This talk follows a 79-residue minibinder against a (2Fe-2S)-binding protein from Terriglobia, beginning with the two chains.

Target sequence: MPLVKVGSRSELPPGAMAGVTAGGSTLVLCHANGEVHALEGVCPHREGPLAHGALHGNWIVCPWHAWEFDCVTGANDYNPEIRLKKYAVTIQDDDIFVDLS

Starting binder sequence: PSPDEPVPIAEYLWTLKQELKEYVGQERGKDLRRAIAFILEEKYGIDPGNVTYGRLESVVEEVVKNPEELIEKYRPELQ

Predicted starting complex, target first:
């Protein structure tokens, strides 16, 4: 199981998002409600870059057409059958790791 | 903010949805926001730096003048 370091906790304050490429995948990291989440970073609608959008509570807002995704579940607000893939996050000290499997 | 200043589009569209929800309900507020977002893309392209406050206000005004037609035009299943 490949754990990949994708960032540092101190560089991702509450309410922040960051884009990262890990293992050929584009990801978005979100710090919401005291937890860090890692999800697909590309909007499934028309491939908008989610990390360039906004984060309100748990909601990632795509900067292109304002599709919203719950960063906890990955689910779209309009159609919950549309989901971003989620990746397991492990934090050790200040390091954020993601399981890409 | 000045009309020539770029809009943080995702933040603005979030705020607009929250405000519209209080007046027209959650689903219709989301429909209006969607129409605004597509019209902005059609007029100014996908680059968020091309959307200024003046341009955004102009599109909001356009949508509120004819909301049913524009909501229908930009239904999710057509886009």

Nothing here was measured at the bench: the structures and the effects of every change are computed.

The target belongs to a family of proteins that hold an iron-sulfur cluster. The site combines strand residues, among them A54, H56, W59, V61, A66, W67 and E68, with loop residues such as H45, G53, P63, W64, H65, N76, D77 and Y78. It is rich in aromatic rings, and it also carries two acids, E68 and D77.

In the starting model, the binder's helix 1 lay across the strands. Its W14 sat among the target's H56, W59, V61 and E68, its A10 met G53, A54 and V61, and its K17 paired with E68. On helix 2, R33 reached A66 and E68, K30 reached D77, and F38 lay by H45 and H65. A loop placed I46 against W64. This was the first template, and each mutant was compared with the best design so far.

## Mutant 1: I9L

The first change was I9L, on helix 1, and the mutant was predicted to bind worse, so the template stayed. I9 had rested against the target's P63. L9 made only slight contact with P63 and W64, even though the binder's R34 picked up a salt bridge with D77. Leucine is as greasy as isoleucine but differently branched, so the likely problem was shape.

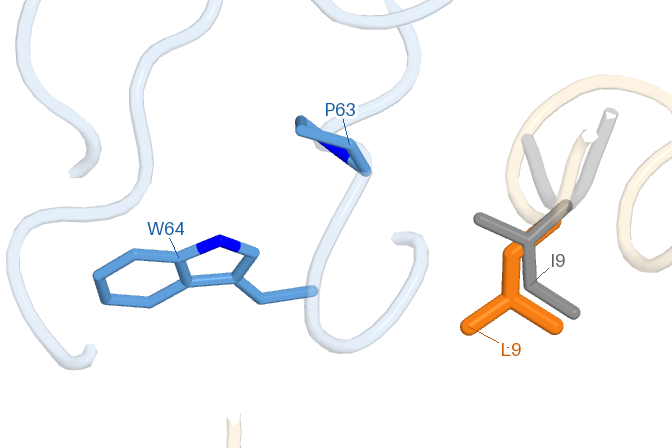
Close-up of I9L beside the target's P63 and W64, with the old side chain in gray, the new one in orange and the target in blue. The close-ups each come from a single predicted structure, whose polar contacts are dashed; the description keeps to bonds found in a majority of the models.

## Mutant 2: L13F/R33Q

Next came L13F on helix 1 with R33Q on helix 2. Predicted affinity was essentially unchanged, and the template was kept. F13 touched P63 as well as A66, where L13 had touched A66 alone. Q33 kept its contact with A66 but lost the salt bridge to E68, as expected for a side chain with no charge. A gain at one position may have offset a loss at the other, but the pair cannot show that.

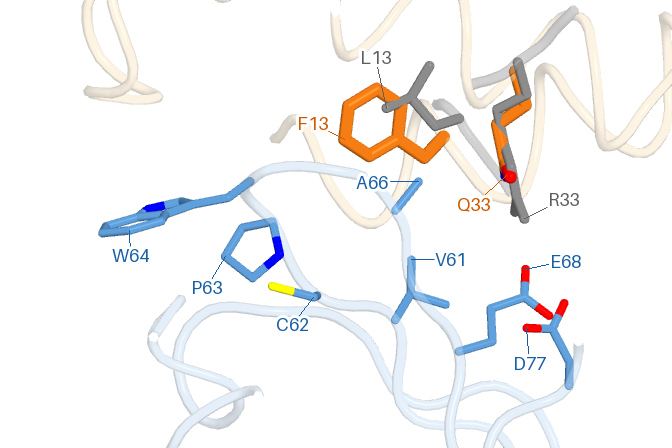
Close-up of L13F/R33Q, with target residues including P63, A66, E68 and D77.

## Mutant 3: K17L/F38S

K17L and F38S changed one residue on each of the first two helices, and the predicted effect was again close to neutral. The template did not move. L17 could not form K17's salt bridge with E68, and S38 no longer reached H45 or H65. Meanwhile the binder's R33 settled against E68 and R34 against Y78. Those new contacts may have made up for the lost ones.

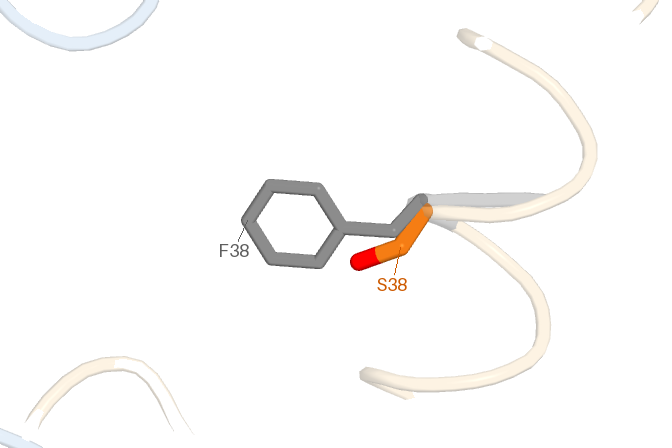
Close-up of F38S, the old binder laid onto the new pose, with no target residue near enough to be drawn.

## Mutant 4: A10L/K30H

This mutant joined A10L on helix 1 to K30H on helix 2, and its predicted affinity was far lower. The template stood. A10 had nestled against G53, A54 and V61, while K30 had paired with D77. The model could not place the mutant reliably, so there are no new contacts to read. Leucine is much bulkier than alanine and may have been too large for that spot, but K30H came with it and the blame cannot be divided.

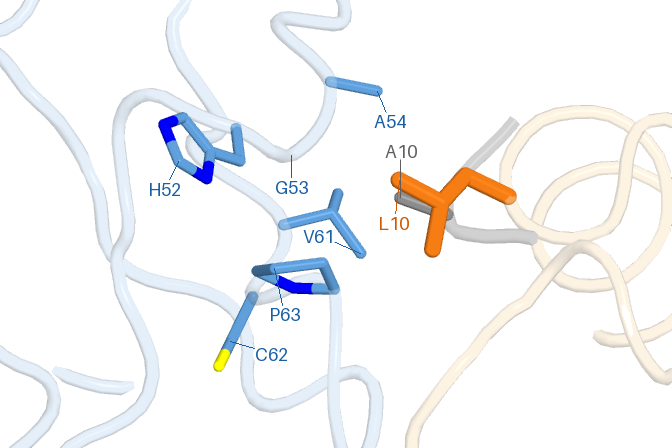
Close-up of A10L near the target's G53, A54, V61 and P63.

## Mutant 5: W14Q/I46T

W14Q on helix 1 and I46T in the loop were made together, and the result was expected to be a much weaker binder. The template was retained. W14 had filled the space between H56, W59, V61 and E68, and I46 had covered W64. Both replacements are smaller and more polar, which probably suits an aromatic surface poorly. Here too the model gave no trustworthy placement, and the two changes were never separated.

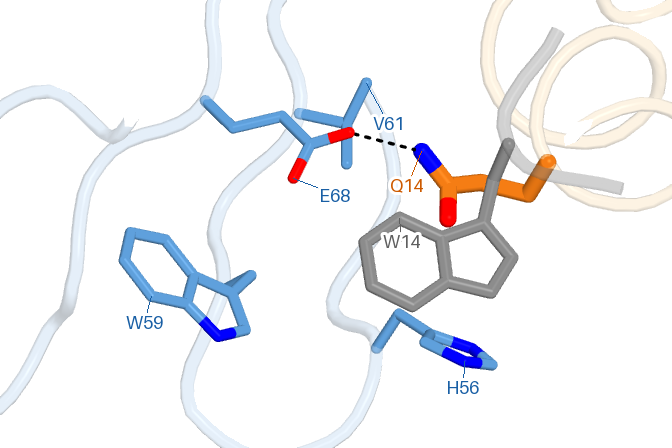
Close-up of W14Q among the target's H56, W59, V61 and E68.

## Mutant 6: D31L

D31L, on helix 2, raised predicted affinity by a clear margin, and this mutant became the new template. D31 had made no lasting contact with the target, whereas L31 lay against Y78. E27 now touched Y78 too, and R34 reached W67 and N76. There were costs: K30 lost its salt bridge with D77, and L13 moved off A66. The simplest inference is that a greasy side chain suits the ring of Y78 better than an acid does.

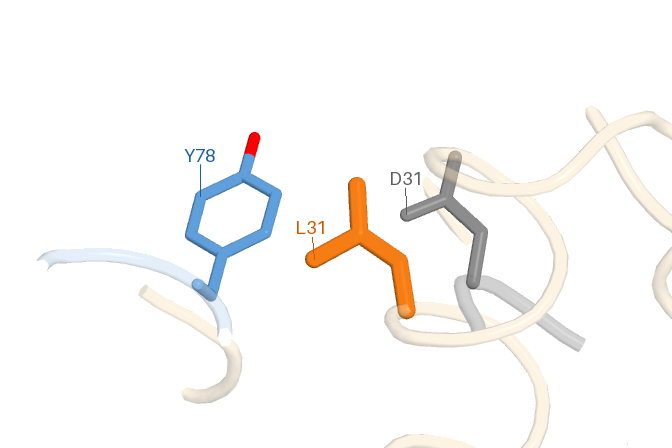
Close-up of D31L beside the target's Y78.

## Mutant 7: F38E

On the new template, F38E put an acid on helix 2, and the mutant was predicted to bind worse. The template was unchanged. F38 had lain against H65, while E38 only grazed H45 and W67. The whole pose shifted, and E41 lost its hydrogen bond to H65. Since F38S, alongside K17L, had been roughly neutral, the added negative charge may have hurt more than the missing ring.

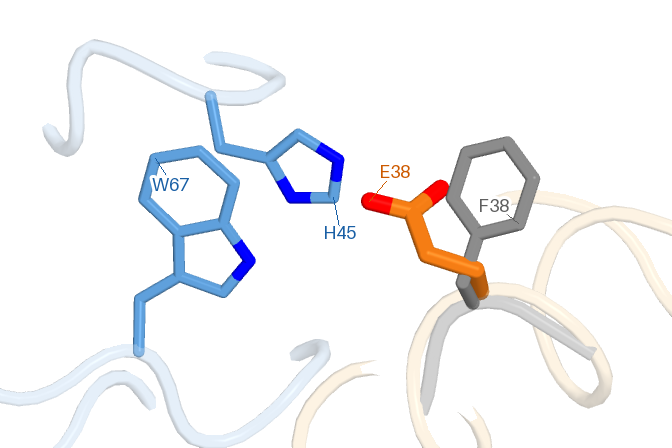
Close-up of F38E near the target's H45 and W67, the old binder laid onto the new pose.

## Mutant 8: I9K

I9K returned to helix 1, with almost no predicted change in affinity, so the template remained as it was. In this template I9 had only brushed P63. The longer K9 lay along W64 and hydrogen-bonded to that residue's backbone. The new polar contact perhaps repaid the loss of a greasy side chain, with no net gain.

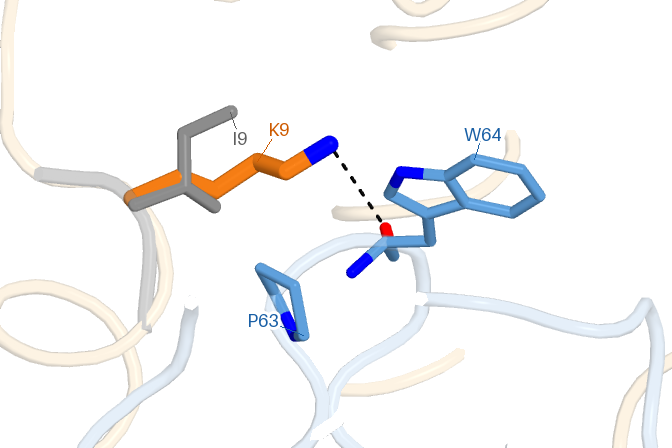
Close-up of I9K by the target's P63 and W64.

## Mutant 9: R34Y

R34Y, on helix 2, brought a large predicted gain in affinity, and it became the template. R34 had already been busy, touching W67, hydrogen-bonding to N76 and pairing with D77. Y34 kept the contact with W67 and hydrogen-bonded to N76, D77 and the backbone of E68. I9 also moved onto W64 and H65. Tyrosine offers an aromatic ring and a polar hydroxyl in one side chain, which may be why it suited this mixed patch.

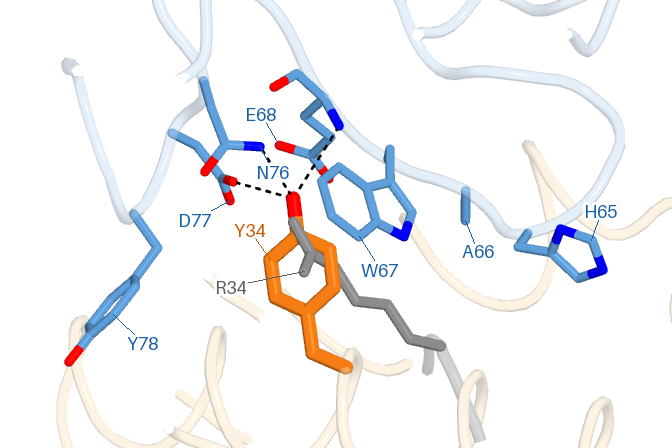
Close-up of R34Y with the target's W67, E68, N76 and D77.

## Mutant 10: L78F

L78F, on helix 4, was expected to be a far weaker binder, and the template held. F78 kept every direct contact of L78: W67, Y78 and the hydrogen bond from its own backbone to N79. Elsewhere, I9 left W64 and H65, and Y34 lost its hydrogen bond to N76. Phenylalanine is larger, so crowding is possible, but the contacts at position 78 do not explain so large a drop.

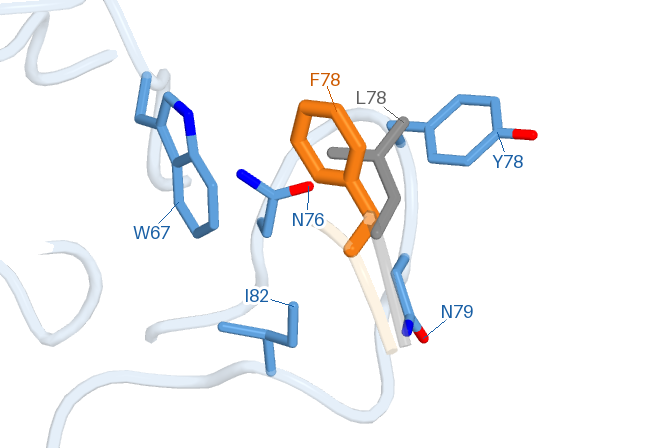
Close-up of L78F with the target's W67, Y78 and N79.

## Mutant 11: P48L

In the loop, P48L sharply decreased predicted affinity, leaving the template in place. Both P48 and L48 lay against W64, so that contact alone cannot account for the result. Around it, I9 swapped W64 and H65 for P63, and Y34 lost its hydrogen bond to the backbone of E68. Proline is stiffer than leucine, and the loop may have depended on that stiffness.

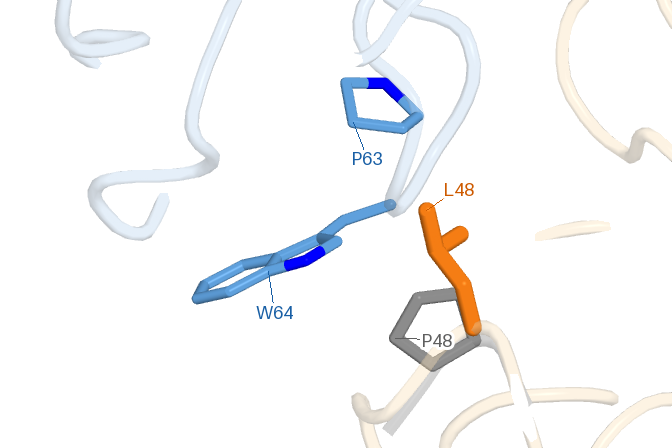
Close-up of P48L by the target's P63 and W64, the old binder laid onto the new pose.

## Mutant 12: E27Q

E27Q, on helix 2, replaced an acid with its neutral look-alike, and predicted affinity was much lower. The template carried on. Q27 still rested on Y78, just as E27 had. I9 again lost W64 and H65, and Y34 came away from D77. The change removed a negative charge and little else, yet the contacts do not show why that charge mattered.

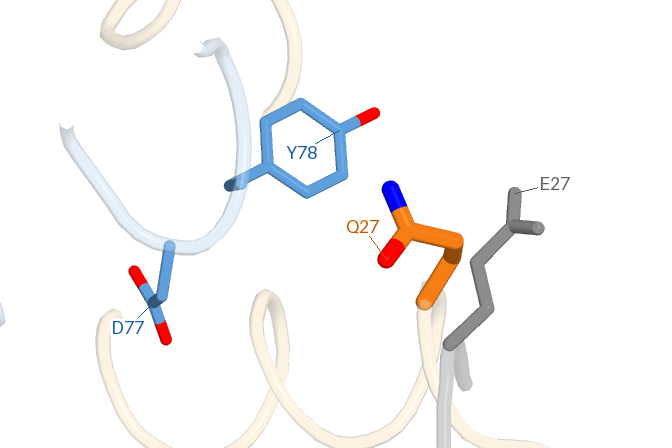
Close-up of E27Q beside the target's D77 and Y78.

## Mutant 13: I9L/K30P

I9L came back, this time with K30P on helix 2, and the pair was predicted to bind far worse. The template survived. I9 had been lying on W64 and H65, and L9 only skimmed P63. K30 had contacted D77 and hydrogen-bonded to its backbone, and P30 did neither. Proline also tends to disrupt a helix, a plausible source of trouble, though the two changes were not tested apart here.

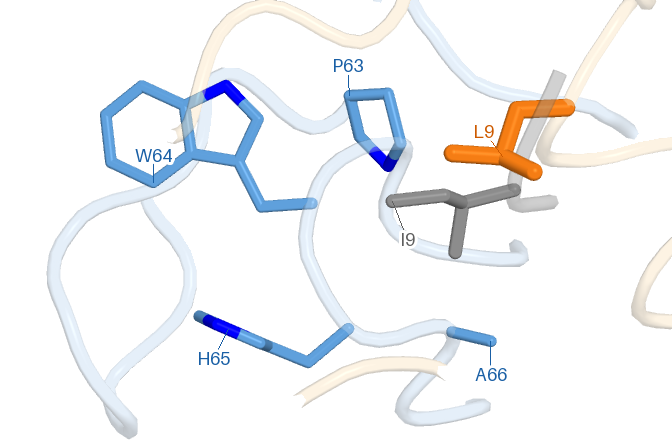
Close-up of I9L with the target's P63, W64, H65 and A66.

## Mutant 14: E11L

For E11L, on helix 1, the predicted effect was strongly negative, and the template was kept. E11 had made only a faint contact with A54, and L11 made none that lasted. I9 lost W64 and H65, while L13 shifted onto G53 and V61. Losing so small a contact does not explain so large a drop.

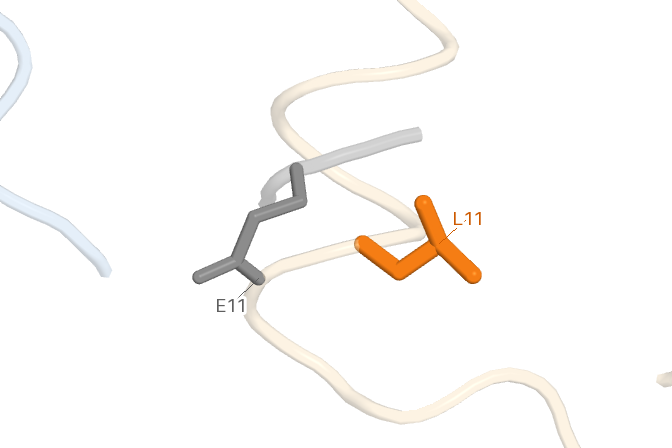
Close-up of E11L, the old binder laid onto the new pose, with no target residue near enough to be drawn.

## Mutant 15: Y34V

Y34V tested the recently introduced tyrosine, and the mutant was expected to be a weaker binder, so the template stayed. V34 merely skimmed H65. Gone were the contacts with W67 and D77 and the hydrogen bonds to N76, D77 and the backbone of E68. Valine has neither a ring nor a polar group, so it could not replace them.

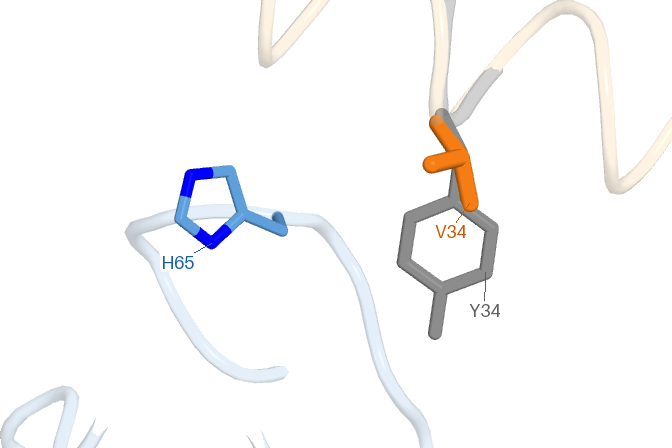
Close-up of Y34V near the target's H65, the old binder laid onto the new pose.

## Mutant 16: Y34L

Y34L tried a larger greasy side chain at the same position, and the predicted loss was severe. Again the template was unchanged. L34 made a fuller contact with H65 than V34 had, but it too lacked the hydrogen bonds of Y34. Greasy contact alone was apparently no substitute for tyrosine's mix of ring and hydroxyl.

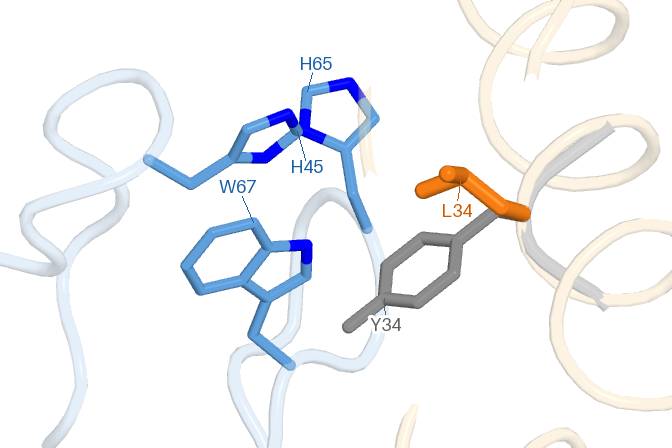
Close-up of Y34L with the target's H45, H65 and W67, the old binder laid onto the new pose.

## Mutant 17: I9F

I9F placed an aromatic ring on helix 1, and predicted affinity fell steeply. The template remained. I9 had been in good contact with W64 and H65, but F9 met P63 and W64 only lightly. Y34 lost its contact with D77 as well. As with leucine, a different greasy shape seems to have fitted poorly.

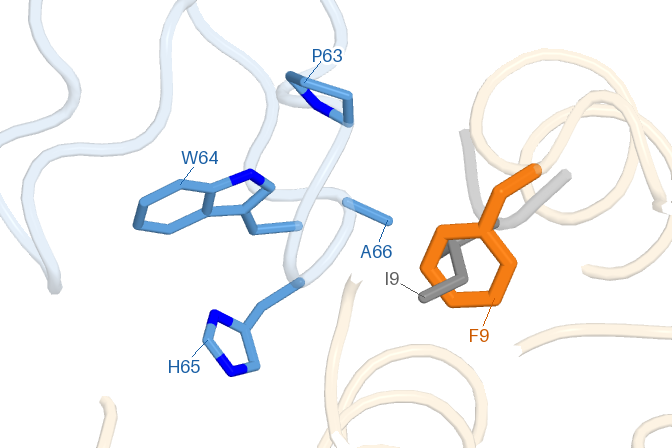
Close-up of I9F with the target's P63, W64, H65 and A66.

## Mutant 18: P48N

P48N revisited the loop, and the mutant was predicted to bind much worse, so the template was not replaced. Unlike L48, N48 lost W64 altogether. I9 came off W64 and H65 too. Both replacements gave up proline's stiffness, whether or not they kept W64, so rigidity remains the reason that fits both.

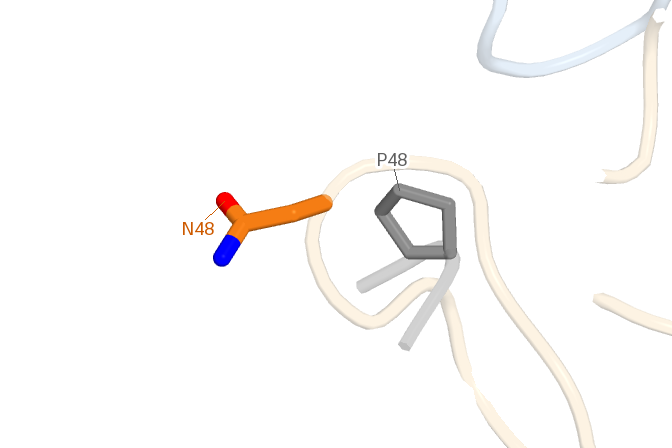
Close-up of P48N, the old binder laid onto the new pose, with no target residue near enough to be drawn.

## Mutant 19: K21A/R33K

K21A on helix 1 and R33K on helix 2 came together, and predicted affinity increased clearly, making this mutant the template. Neither K21 nor A21 touched the target. K33 kept the salt bridges with E68 and D77, and added contact with A66 and a hydrogen bond to its backbone. E11 settled on A54, though I9 lost H65. The visible gains centre on position 33, but a share for K21A cannot be excluded.

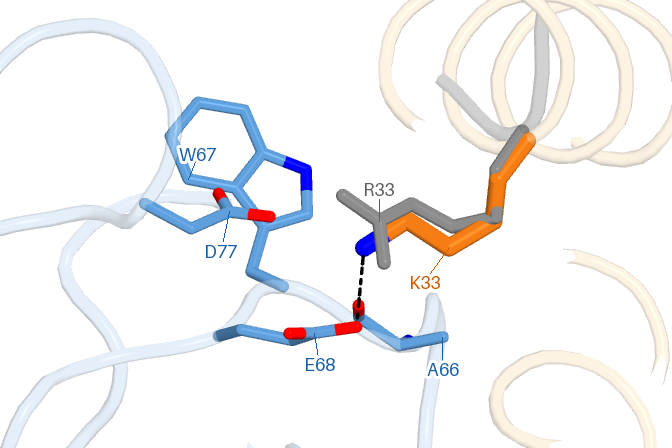
Close-up of R33K with the target's A66, W67, E68 and D77.

## Where the design ended

The last template was the best design of the run, with a predicted affinity far above that of the start. It carries D31L, R34Y, K21A and R33K.

Final binder sequence: PSPDEPVPIAEYLWTLKQELAEYVGQERGKLLKYAIAFILEEKYGIDPGNVTYGRLESVVEEVVKNPEELIEKYRPELQ

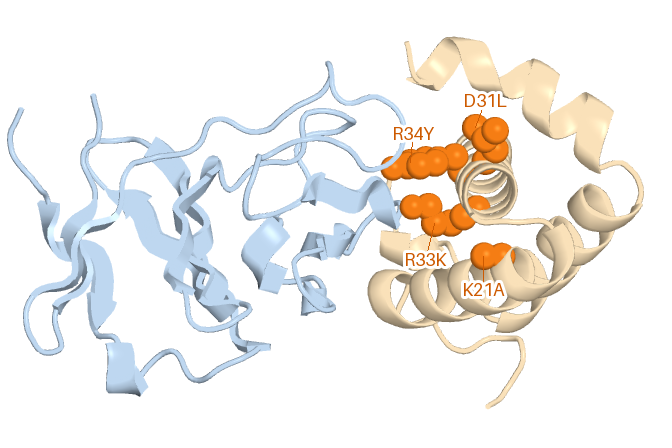
The whole final complex, with the target in pale blue, the binder in pale orange and the side chains that differ from the start as orange spheres.

## What this target wants

The predictions favor a binder that matches the aromatic surface while answering its two acids. Position 34 gave the clearest lesson: tyrosine, with its ring against W67 and hydrogen bonds to N76, D77 and the backbone of E68, outranked arginine, valine and leucine. Position 31 favored greasy leucine against Y78 over aspartate.

Position 33 appears to want a basic side chain facing E68 and D77. Lysine arrived with K21A, however, and R33Q was roughly neutral alongside L13F, so this advice is softer.

At position 9, isoleucine was favored over leucine and phenylalanine near P63 and W64, while lysine was level with it in an earlier template. The predictions also favored keeping P48 in the loop, L78 on helix 4, and the acids E11 and E27, although the contacts explain little about those two acids.

A small residue at position 10, by G53 and A54, and a large aromatic one at position 14, among H56, W59 and V61, look sensible. Both were tested only in pairs, as was K30, which reaches D77.

What to avoid, on these predictions, is an acid at position 38 near the histidines, a purely greasy side chain at position 34, and any replacement of the loop proline at 48.